# Nanobody swaps against a bacterial 4-vinyl reductase 4VR domain-containing protein

The target is a bacterial 4-vinyl reductase 4VR domain-containing protein.

Target sequence: MQYRVFENGIEVNGTTVFSIVDGFRNFKIMASKYLLEQGIGEKGSDGVAVINKDAWYSQEKWLKAFENIGKEVGSGTLFQIGLKIPENAIFPPWVKDIDTAIKSIDVAYHMNHRKNNIPLFDPSTGNMKEGIGHYGFERLSSKNMIISECNNPYPCDFDKGIITAMAKKFELKASVTHLDSAPCRKNGTNSCTYIITW

Starting nanobody, numbered sequentially along the chain: QVQLQESGGGLVQAGGSLRLSCAASGSITDFDRVGWYRQAPGKQREFVAISFGRATLYAGSVKGRFTISRDNAKNTVYLQMNSLEPEDTAVYYCNVKKGRTQYWGQGTQVTVSA

A model of the two together, with the target as the first chain:
């Protein structure tokens, strides 16, 4: 189910949270209202939330900010925030094409979260710890089609934004479709299905 | 952990029909999705049909001719293949997915003669 943490004590890094305020001034001011209402960041002199990129922030409060943005501003804004994530979050260095771009989302997801001060990605083993769900990757055919099944607490439109930005890094004409008739986090399940074509 | 056994393959003339079955060792309601893939000689394996509960996804080359279905009481997944073409000749594999784990059957040969 979107907006509900899978476990308590989960935090997201400040570089990722910064993506919400990354944009034009009016967008920054709008997004800052929702972060500051949740106690995320510090109010700057221009009304924009100051995010310490070296800090860690509550995932629960961050998801509440997303929920309020989705309800009060609209799902299109969640998509736009998702488009900014790959510019700001930490990604693994091996991203080289659309396949590795989509595959890397799950790894980056775990690299940018921690539980009780312990990162959810272990760089020495490559292992990802459970507690935040996953972003899936499967190449369905040589006909330029990827399926991504996303089982995590983030909103559908935000994840569509992340997937779109990553796909377009390597295939400008890539299209991302959310399968509305599949299980969907808006309808009480824990997952959404995205089809990437180019 | 999960075992899948395909059946129903064989030789059929172009224009004909076959129904493939996949018996699962456990309850198929426990899987997030079920599906069929195929691999023709000298080609990469490709998806044919995937079922996500009530939603389905078909490869473009089979849409309108093939139908995936389930019988939950029998723990069986089906692929109805109509209007078969020689290009449908392949080994067909049953696939199920739970979480991040996929399980595969051994495959059944389908051969469509001109």
């Amino acid at each position: 189910m979107q907006y509900r943490v899978f476990e308590n004590g989960i935090e997201v890094n400040g570089t990722t949270v910064f993506s919400i305020v990354d944009g034009f001034r009016n967008f920054k001011i709008m997004a800052s209202k929702y972060l500051l209402e949740q106690g995320i960041g510090e109010k700057g002199s221009d009304g924009v939330a100051v995010i310490n990129k070296d800090a860690w922030y509550s995932q629960e409060k961050w998801l509440k900010a997303f929920e309020n943005i989705g309800k009060e501003v609209g799902s299109g804004t969640l998509f736009q925030i998702g488009l900014k994530i790959p510019e700001n979050a930490i990604f693994p260095p091996w991203v080289k094409d659309i396949d590795t771009a989509i595959k890397s989302i799950d790894v980056a997801y775990h690299m940018n979260h921690r539980k009780n001060n312990i990162p959810l990605f272990d760089p020495s083993t490559g292992n990802m710890k459970e507690g935040i769900g996953h972003y899936g990757f499967e190449r369905l055919s040589s006909k330029n089609m990827i399926i991504s099944e996303c089982n995590n607490p983030y909103p559908c439109d935000f994840d569509k934004g992340i997937i779109t930005a990553m796909a377009k890094k390597f295939e400008l004409k890539a299209s991302v479709t959310h399968l509305d008739s599949a299980p969907c986090r808006k309808n009480g399940t824990n997952s959404c299905t995205y089809i990437i074509t180019w | 952990q999960v075992q899948l056994q395909e059946s129903g393959g064989g030789l059929v003339q172009a224009g004909g029909s076959l129904r493939l079955s996949c018996a699962a060792s456990g309850s198929i309601t426990d899987f997030d999705r079920v599906g069929w893939y195929r691999q023709a000689p000298g080609k990469q394996r490709e998806f044919v049909a995937i079922s996500f509960g009530r939603a389905t996804l078909y490869a473009g080359s089979v849409k309108g001719r093939f139908t995936i279905s389930r019988d939950n009481a029998k723990n069986t997944v089906y692929l109805q293949m109509n209007s078969l073409e020689p290009e449908d000749t392949a080994v067909y594999y049953c696939n199920v997915k739970k979480g991040r784990t996929q399980y595969w059957g051994q495959g059944t040969q389908v051969t469509v003669s001109a």

All structures and binding effects here are computed estimates that experiments would have to confirm.

## The polar side chains of CDR1 and CDR3

Trial 1 takes the starting nanobody as the reference and swaps Arg33 to His and Arg100 to Tyr. Arg33, in CDR1, forms salt bridges with target Glu138 and Glu149, while Arg100, in CDR3, rests against target His134. Relative to the reference, the pair makes a far poorer predicted binder and is dropped. No reliable pose emerges. Histidine is shorter than arginine and mostly uncharged, so it probably cannot hold the glutamates, though either swap could be responsible.

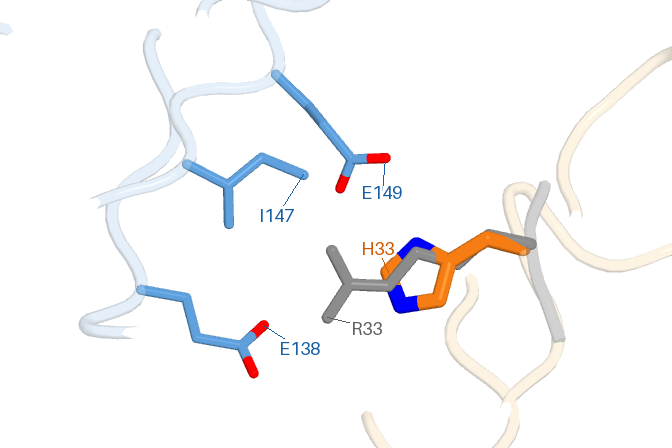
Arg33 to His, laid onto the reference pose near target Glu138 and Glu149, with the old side chain gray, the new one orange and target residues blue. Here and below, any dashes link polar atoms that lie close in one sampled model; the text goes by what most predictions agree on, which may be fewer bonds.

Trial 2 swaps Arg100 to Asn and Gln102 to Leu, both in CDR3. Arg100 lies on target His134, and Gln102 hydrogen-bonds to target Glu138. The variant behaves as a badly compromised binder in the prediction, so the reference stays. Its placement on the target is uncertain. Asparagine lacks arginine's reach and leucine's side chain cannot hydrogen-bond, so both contacts may suffer.

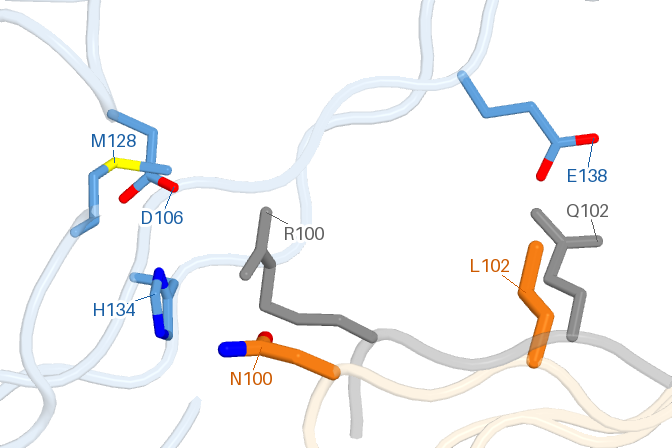
Arg100 to Asn and Gln102 to Leu, with target His134 and Glu138.

Trial 3 swaps Thr29 to Ser and Gln102 to Lys. Thr29, in CDR1, has no lasting contact with the target, whereas Gln102 bonds to target Glu138. The predicted binding call is essentially no change, and neither swap is kept. Ser29 also stays clear, and Lys102 forms a salt bridge with Glu138. Binder Arg45 gains a backbone hydrogen bond to target Ser141, but binder Phe47 loses its backbone bond to target Leu140, and binder Ile50 stops packing there. The gains and losses appear to cancel.

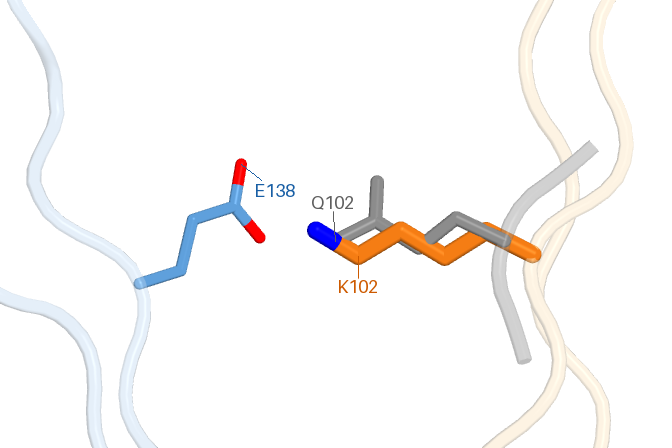
Gln102 to Lys, beside target Glu138.

## Positions 52 and 100

Trial 4 swaps Phe52 to Thr in CDR2, where the ring packs against target Ile147, Leu179, Ala182 and Thr193. The modelled interaction gains strength, and this variant becomes the reference. Thr52 only grazes target Ser181, Ala182 and Pro183, but binder Arg54 now makes a backbone-to-backbone hydrogen bond with Ser181. The ring, for all its contacts, may have kept CDR2 from settling against this target loop.

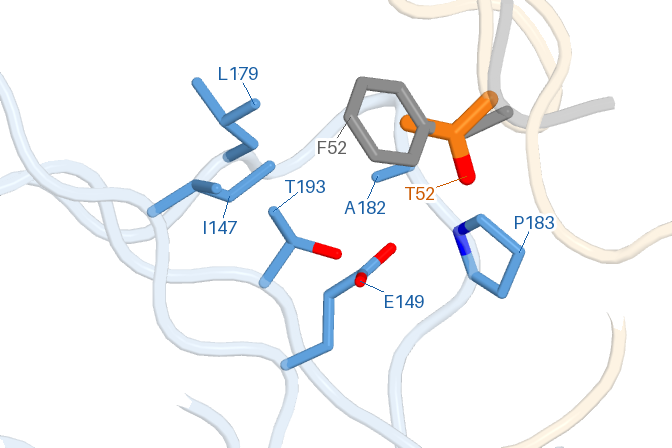
Phe52 to Thr, among target Ile147, Leu179, Ala182 and Thr193.

Trial 5 swaps Arg100 to Thr alone, replacing the side chain that lies on target His134. This makes the nanobody a much poorer predicted binder than the reference, and it is discarded. No dependable pose is found. Tyrosine, asparagine and threonine have now all accompanied large losses here, which suggests that arginine's long, flat-ended, charged side chain matters.

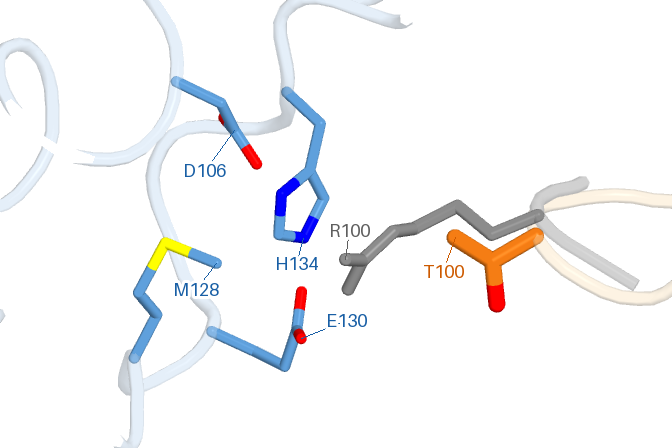
Arg100 to Thr, laid onto the reference pose near target Glu130 and His134.

Trial 6 swaps Thr29 to Ser and Thr52 to Ile. Thr29 makes no steady contact, and Thr52 brushes target Ser181, Ala182 and Pro183. The variant behaves as an improved binder in the model, and both swaps enter the reference. Ser29 still has no stable partner, while Ile52 packs on Ala182. Isoleucine is branched like threonine but larger and nonpolar, which plausibly suits this spot, although this trial cannot separate the two swaps.

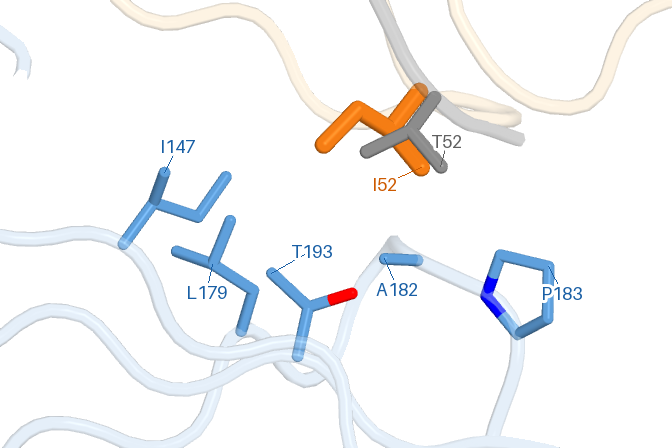
Thr52 to Ile, near target Leu179, Ala182 and Pro183.

Trial 7 swaps Ile52, which packs on target Ala182, to Tyr. The computed call is a large loss, so isoleucine stays. Tyr52 touches target Ala182 and Thr193, but binder Phe47 loses its backbone bond to target Leu140, binder Ile50 leaves that same leucine, and binder Gln102 lets go of target Glu138. The bulky ring seems to shift the nanobody enough to disturb distant contacts.

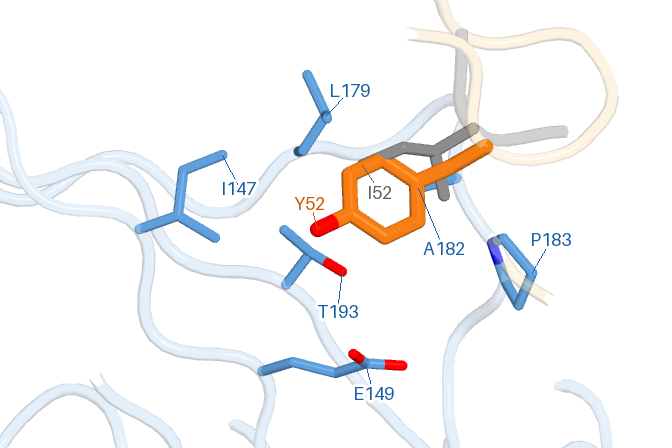
Ile52 to Tyr, with target Ala182 and Thr193.

## The tip of CDR2

Trial 8 swaps Ala55 to Ser. The alanine sits against target Leu179, Ser181 and Ala182. The predicted interaction keeps about the strength of the reference, which retains Ala55. Ser55 packs on Ser181 and hydrogen-bonds to the backbone of Ala182, but no longer packs on Leu179. This looks like an even trade of nonpolar contact for a polar one.

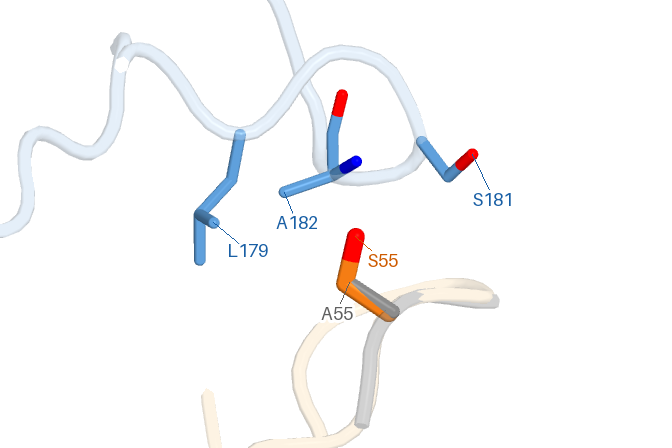
Ala55 to Ser, against target Leu179, Ser181 and Ala182.

Trial 9 swaps Gly53 to Asp and Arg54 to Ser. Gly53 lightly touches target Ser181 and Pro183, and Arg54 pairs its backbone with that of Ser181. Together the swaps make a far poorer predicted binder, and the reference stands. The complex has no trustworthy pose. Replacing glycine could strain the turn, and the added negative charge may suit the nearby acidic surface poorly, but the cause is unresolved.

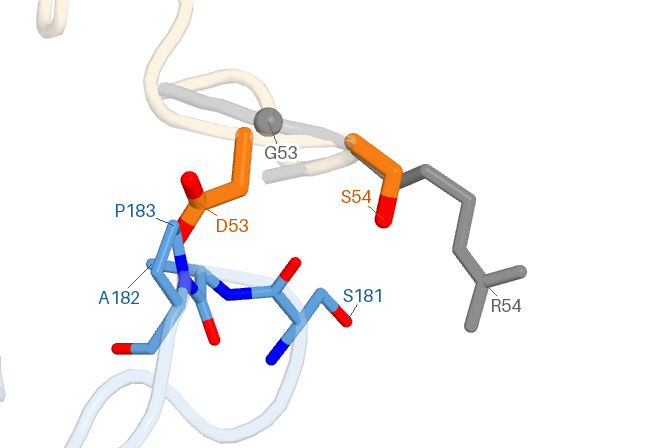
Gly53 to Asp and Arg54 to Ser, laid onto the reference pose by target Ser181, Ala182 and Pro183.

Trial 10 swaps Ile52 to Phe and Arg54 to Thr. Ile52 contacts target Ala182, and Arg54 makes the backbone bond with target Ser181. In the prediction this variant is severely compromised, and it is set aside. Phe52 recovers its packing on target Ile147, Leu179, Ala182 and Thr193, while Thr54 hydrogen-bonds to the Ser181 backbone in place of the backbone-to-backbone pairing. The result fits a site that disfavors rings at 52, though losing Arg54 may contribute.

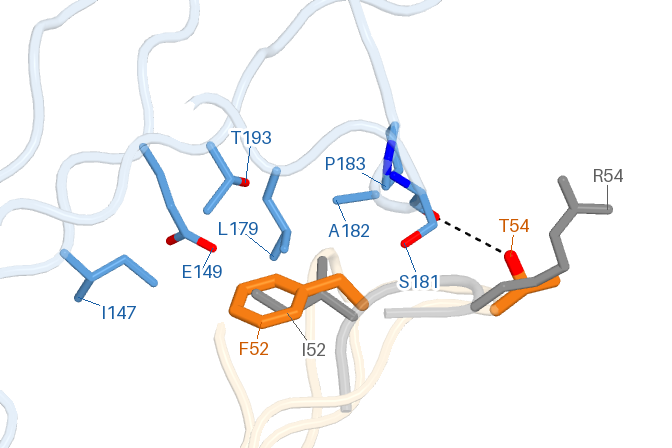
Ile52 to Phe and Arg54 to Thr, with target Ile147, Leu179, Ser181, Ala182 and Thr193.

## Around the target's strands and glutamates

Trial 11 swaps Leu57 to Ile and Lys97 to Arg. Leu57, in CDR2, packs on target Ile195, and Lys97, in CDR3, forms a salt bridge with target Glu149. The predicted call is a loss, and neither swap is carried forward. Ile57 lies instead on target Leu140, Lys143 and Met145, and Arg97 only skims target Glu138. Binder Phe47 picks up Lys143 but loses its backbone bond to Leu140, while binder Ile52 and Ala55 come off target Ala182. The nanobody appears to slide away from its earlier position.

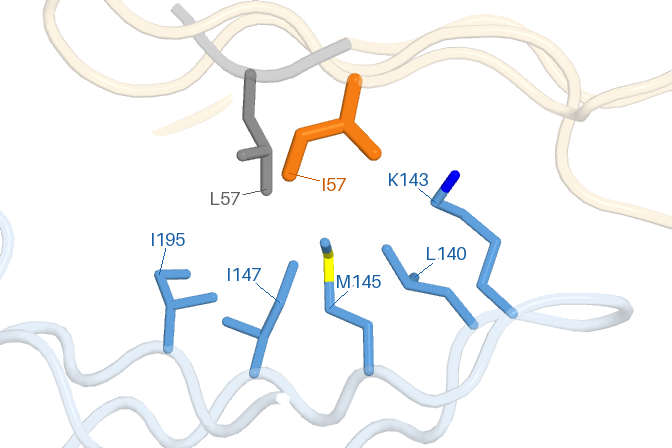
Leu57 to Ile, among target Leu140, Lys143, Met145 and Ile195.

Trial 12 swaps only Lys97, the partner of target Glu149, to Arg. The modelled interaction loses a great deal of strength, so lysine remains. Arg97 bridges to target Glu138 instead, and binder Gln102 loses its bond to that glutamate. Binder Phe47 again loses its backbone bond to target Leu140, and binder Ala55 leaves target Ala182. Charge alone seems insufficient, since arginine misses Glu149 in both trials. The milder drop in trial 11 hints that Ile57 partly compensated.

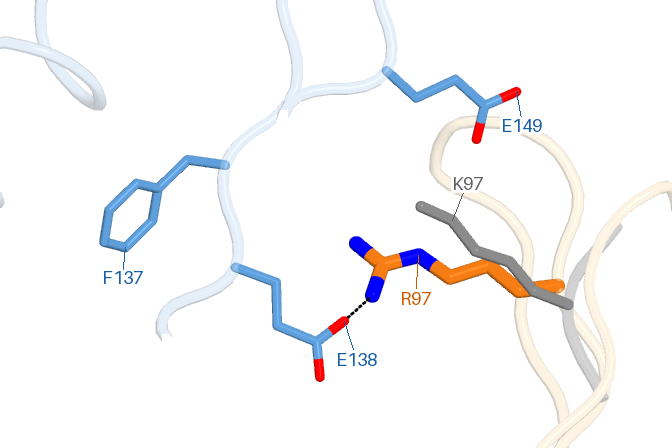
Lys97 to Arg, near target Glu138 and Glu149.

Trial 13 swaps Arg33 to Lys and Gly99 to Arg. In the current reference Arg33 bridges to target Glu138, and Gly99, in CDR3, has no consistent contact. The pair makes a much poorer predicted binder and is dropped. Lys33 keeps the salt bridge, and Arg99 finds no steady partner. Binder Arg45 gains a backbone bond to target Ser141, but the bonds from binder Phe47 to target Leu140 and from binder Gln102 to Glu138 disappear. Lysine may position the glutamate differently, or CDR3 may need glycine's flexibility.

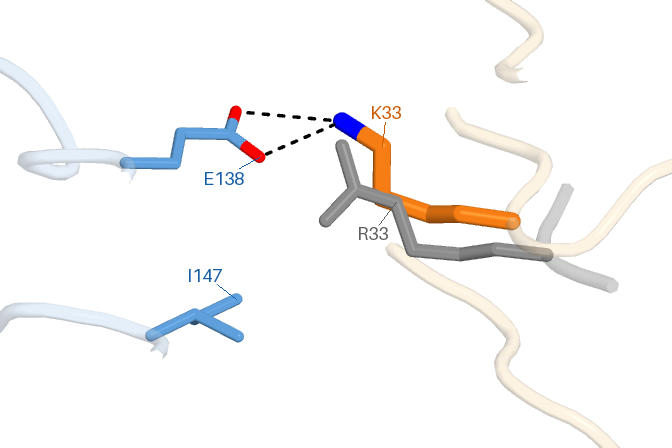
Arg33 to Lys, with target Glu138 and Ile147.

Trial 14 swaps Arg33, with its salt bridge to target Glu138, to Trp. The variant behaves as a heavily compromised binder in the model, leaving the reference unchanged. It cannot be placed with confidence. A large neutral ring is probably a poor substitute for arginine's charged, multiply hydrogen-bonding tip beside the glutamates.

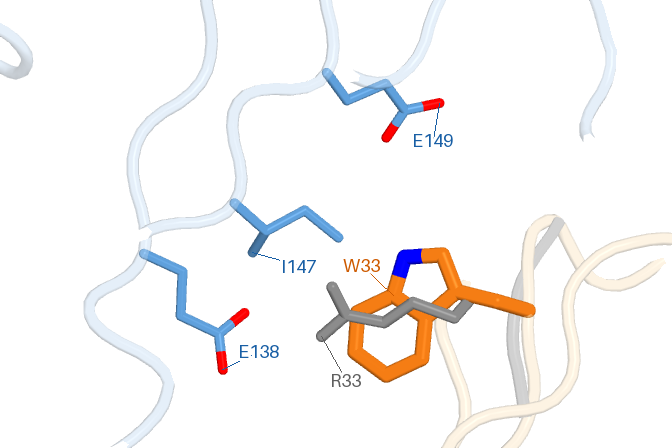
Arg33 to Trp, laid onto the reference pose by target Glu138, Ile147 and Glu149.

## CDR2 at target Ala182

Trial 15 swaps Ile52, packed on target Ala182, to Thr. The computed call is a loss, and isoleucine is kept. Thr52 once more just grazes target Ser181, Ala182 and Pro183. Because Ser29 is present in both designs, this isolates the benefit of Ile52, which likely comes from its nonpolar packing.

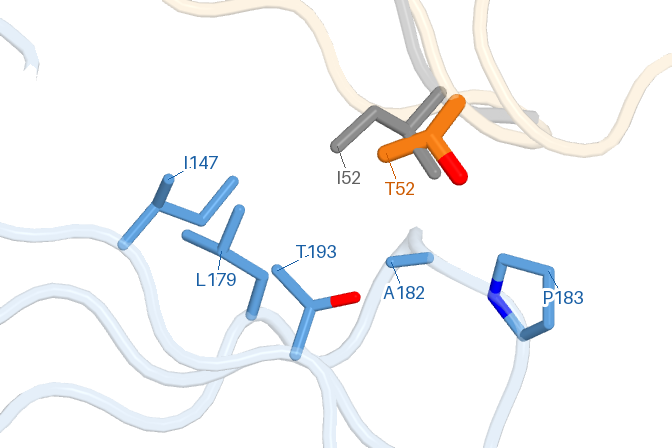
Ile52 to Thr, beside target Leu179, Ala182 and Pro183.

## What the target wants

The best design overall comes from trial 6 and differs from the start by Thr29 to Ser and Phe52 to Ile. It is predicted to bind far better than the starting nanobody, with moderate confidence in the modelled interface.

Final sequence: QVQLQESGGGLVQAGGSLRLSCAASGSISDFDRVGWYRQAPGKQREFVAISIGRATLYAGSVKGRFTISRDNAKNTVYLQMNSLEPEDTAVYYCNVKKGRTQYWGQGTQVTVSA

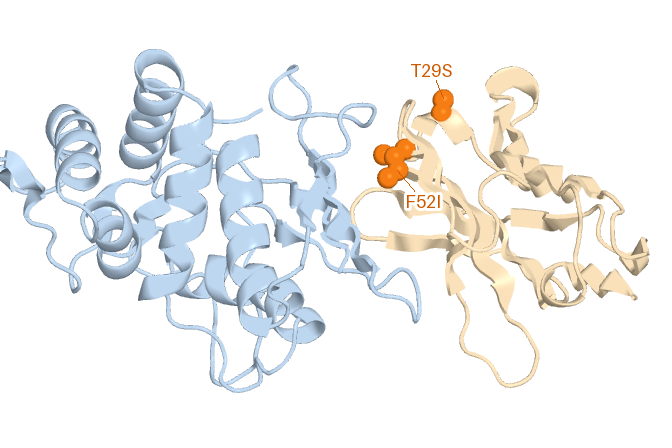
The final complex, with the target pale blue, the binder pale orange and the side chains that differ from the start as orange spheres.

The predictions favor a particular set of polar partners for the target's glutamates. Binder Arg33, Tyr37 and Gln102 converge on target Glu138, and binder Lys97 meets target Glu149. Binder Arg100 packs on and hydrogen-bonds to target His134. Every variant that replaces Arg33, Lys97 or Arg100 is predicted to be weaker, even with the charge preserved.

Nonpolar framework and CDR2 residues supply the packing: binder Phe47 on target Leu140 and Met145, binder Ile50 on Leu140, and binder Leu57 on target Ile195. The backbone bond between Phe47 and Leu140 is missing from several weaker variants, though also from one that holds level.

Against the target loop around Ala182, the predictions favor a medium, branched, nonpolar side chain at binder position 52, with isoleucine ahead of threonine and aromatic rings best avoided. They also favor keeping binder Gly53 and Arg54, whose backbone pairs with target Ser181. Binder position 55 accepts either alanine or serine, and Ser29 has no demonstrated benefit of its own.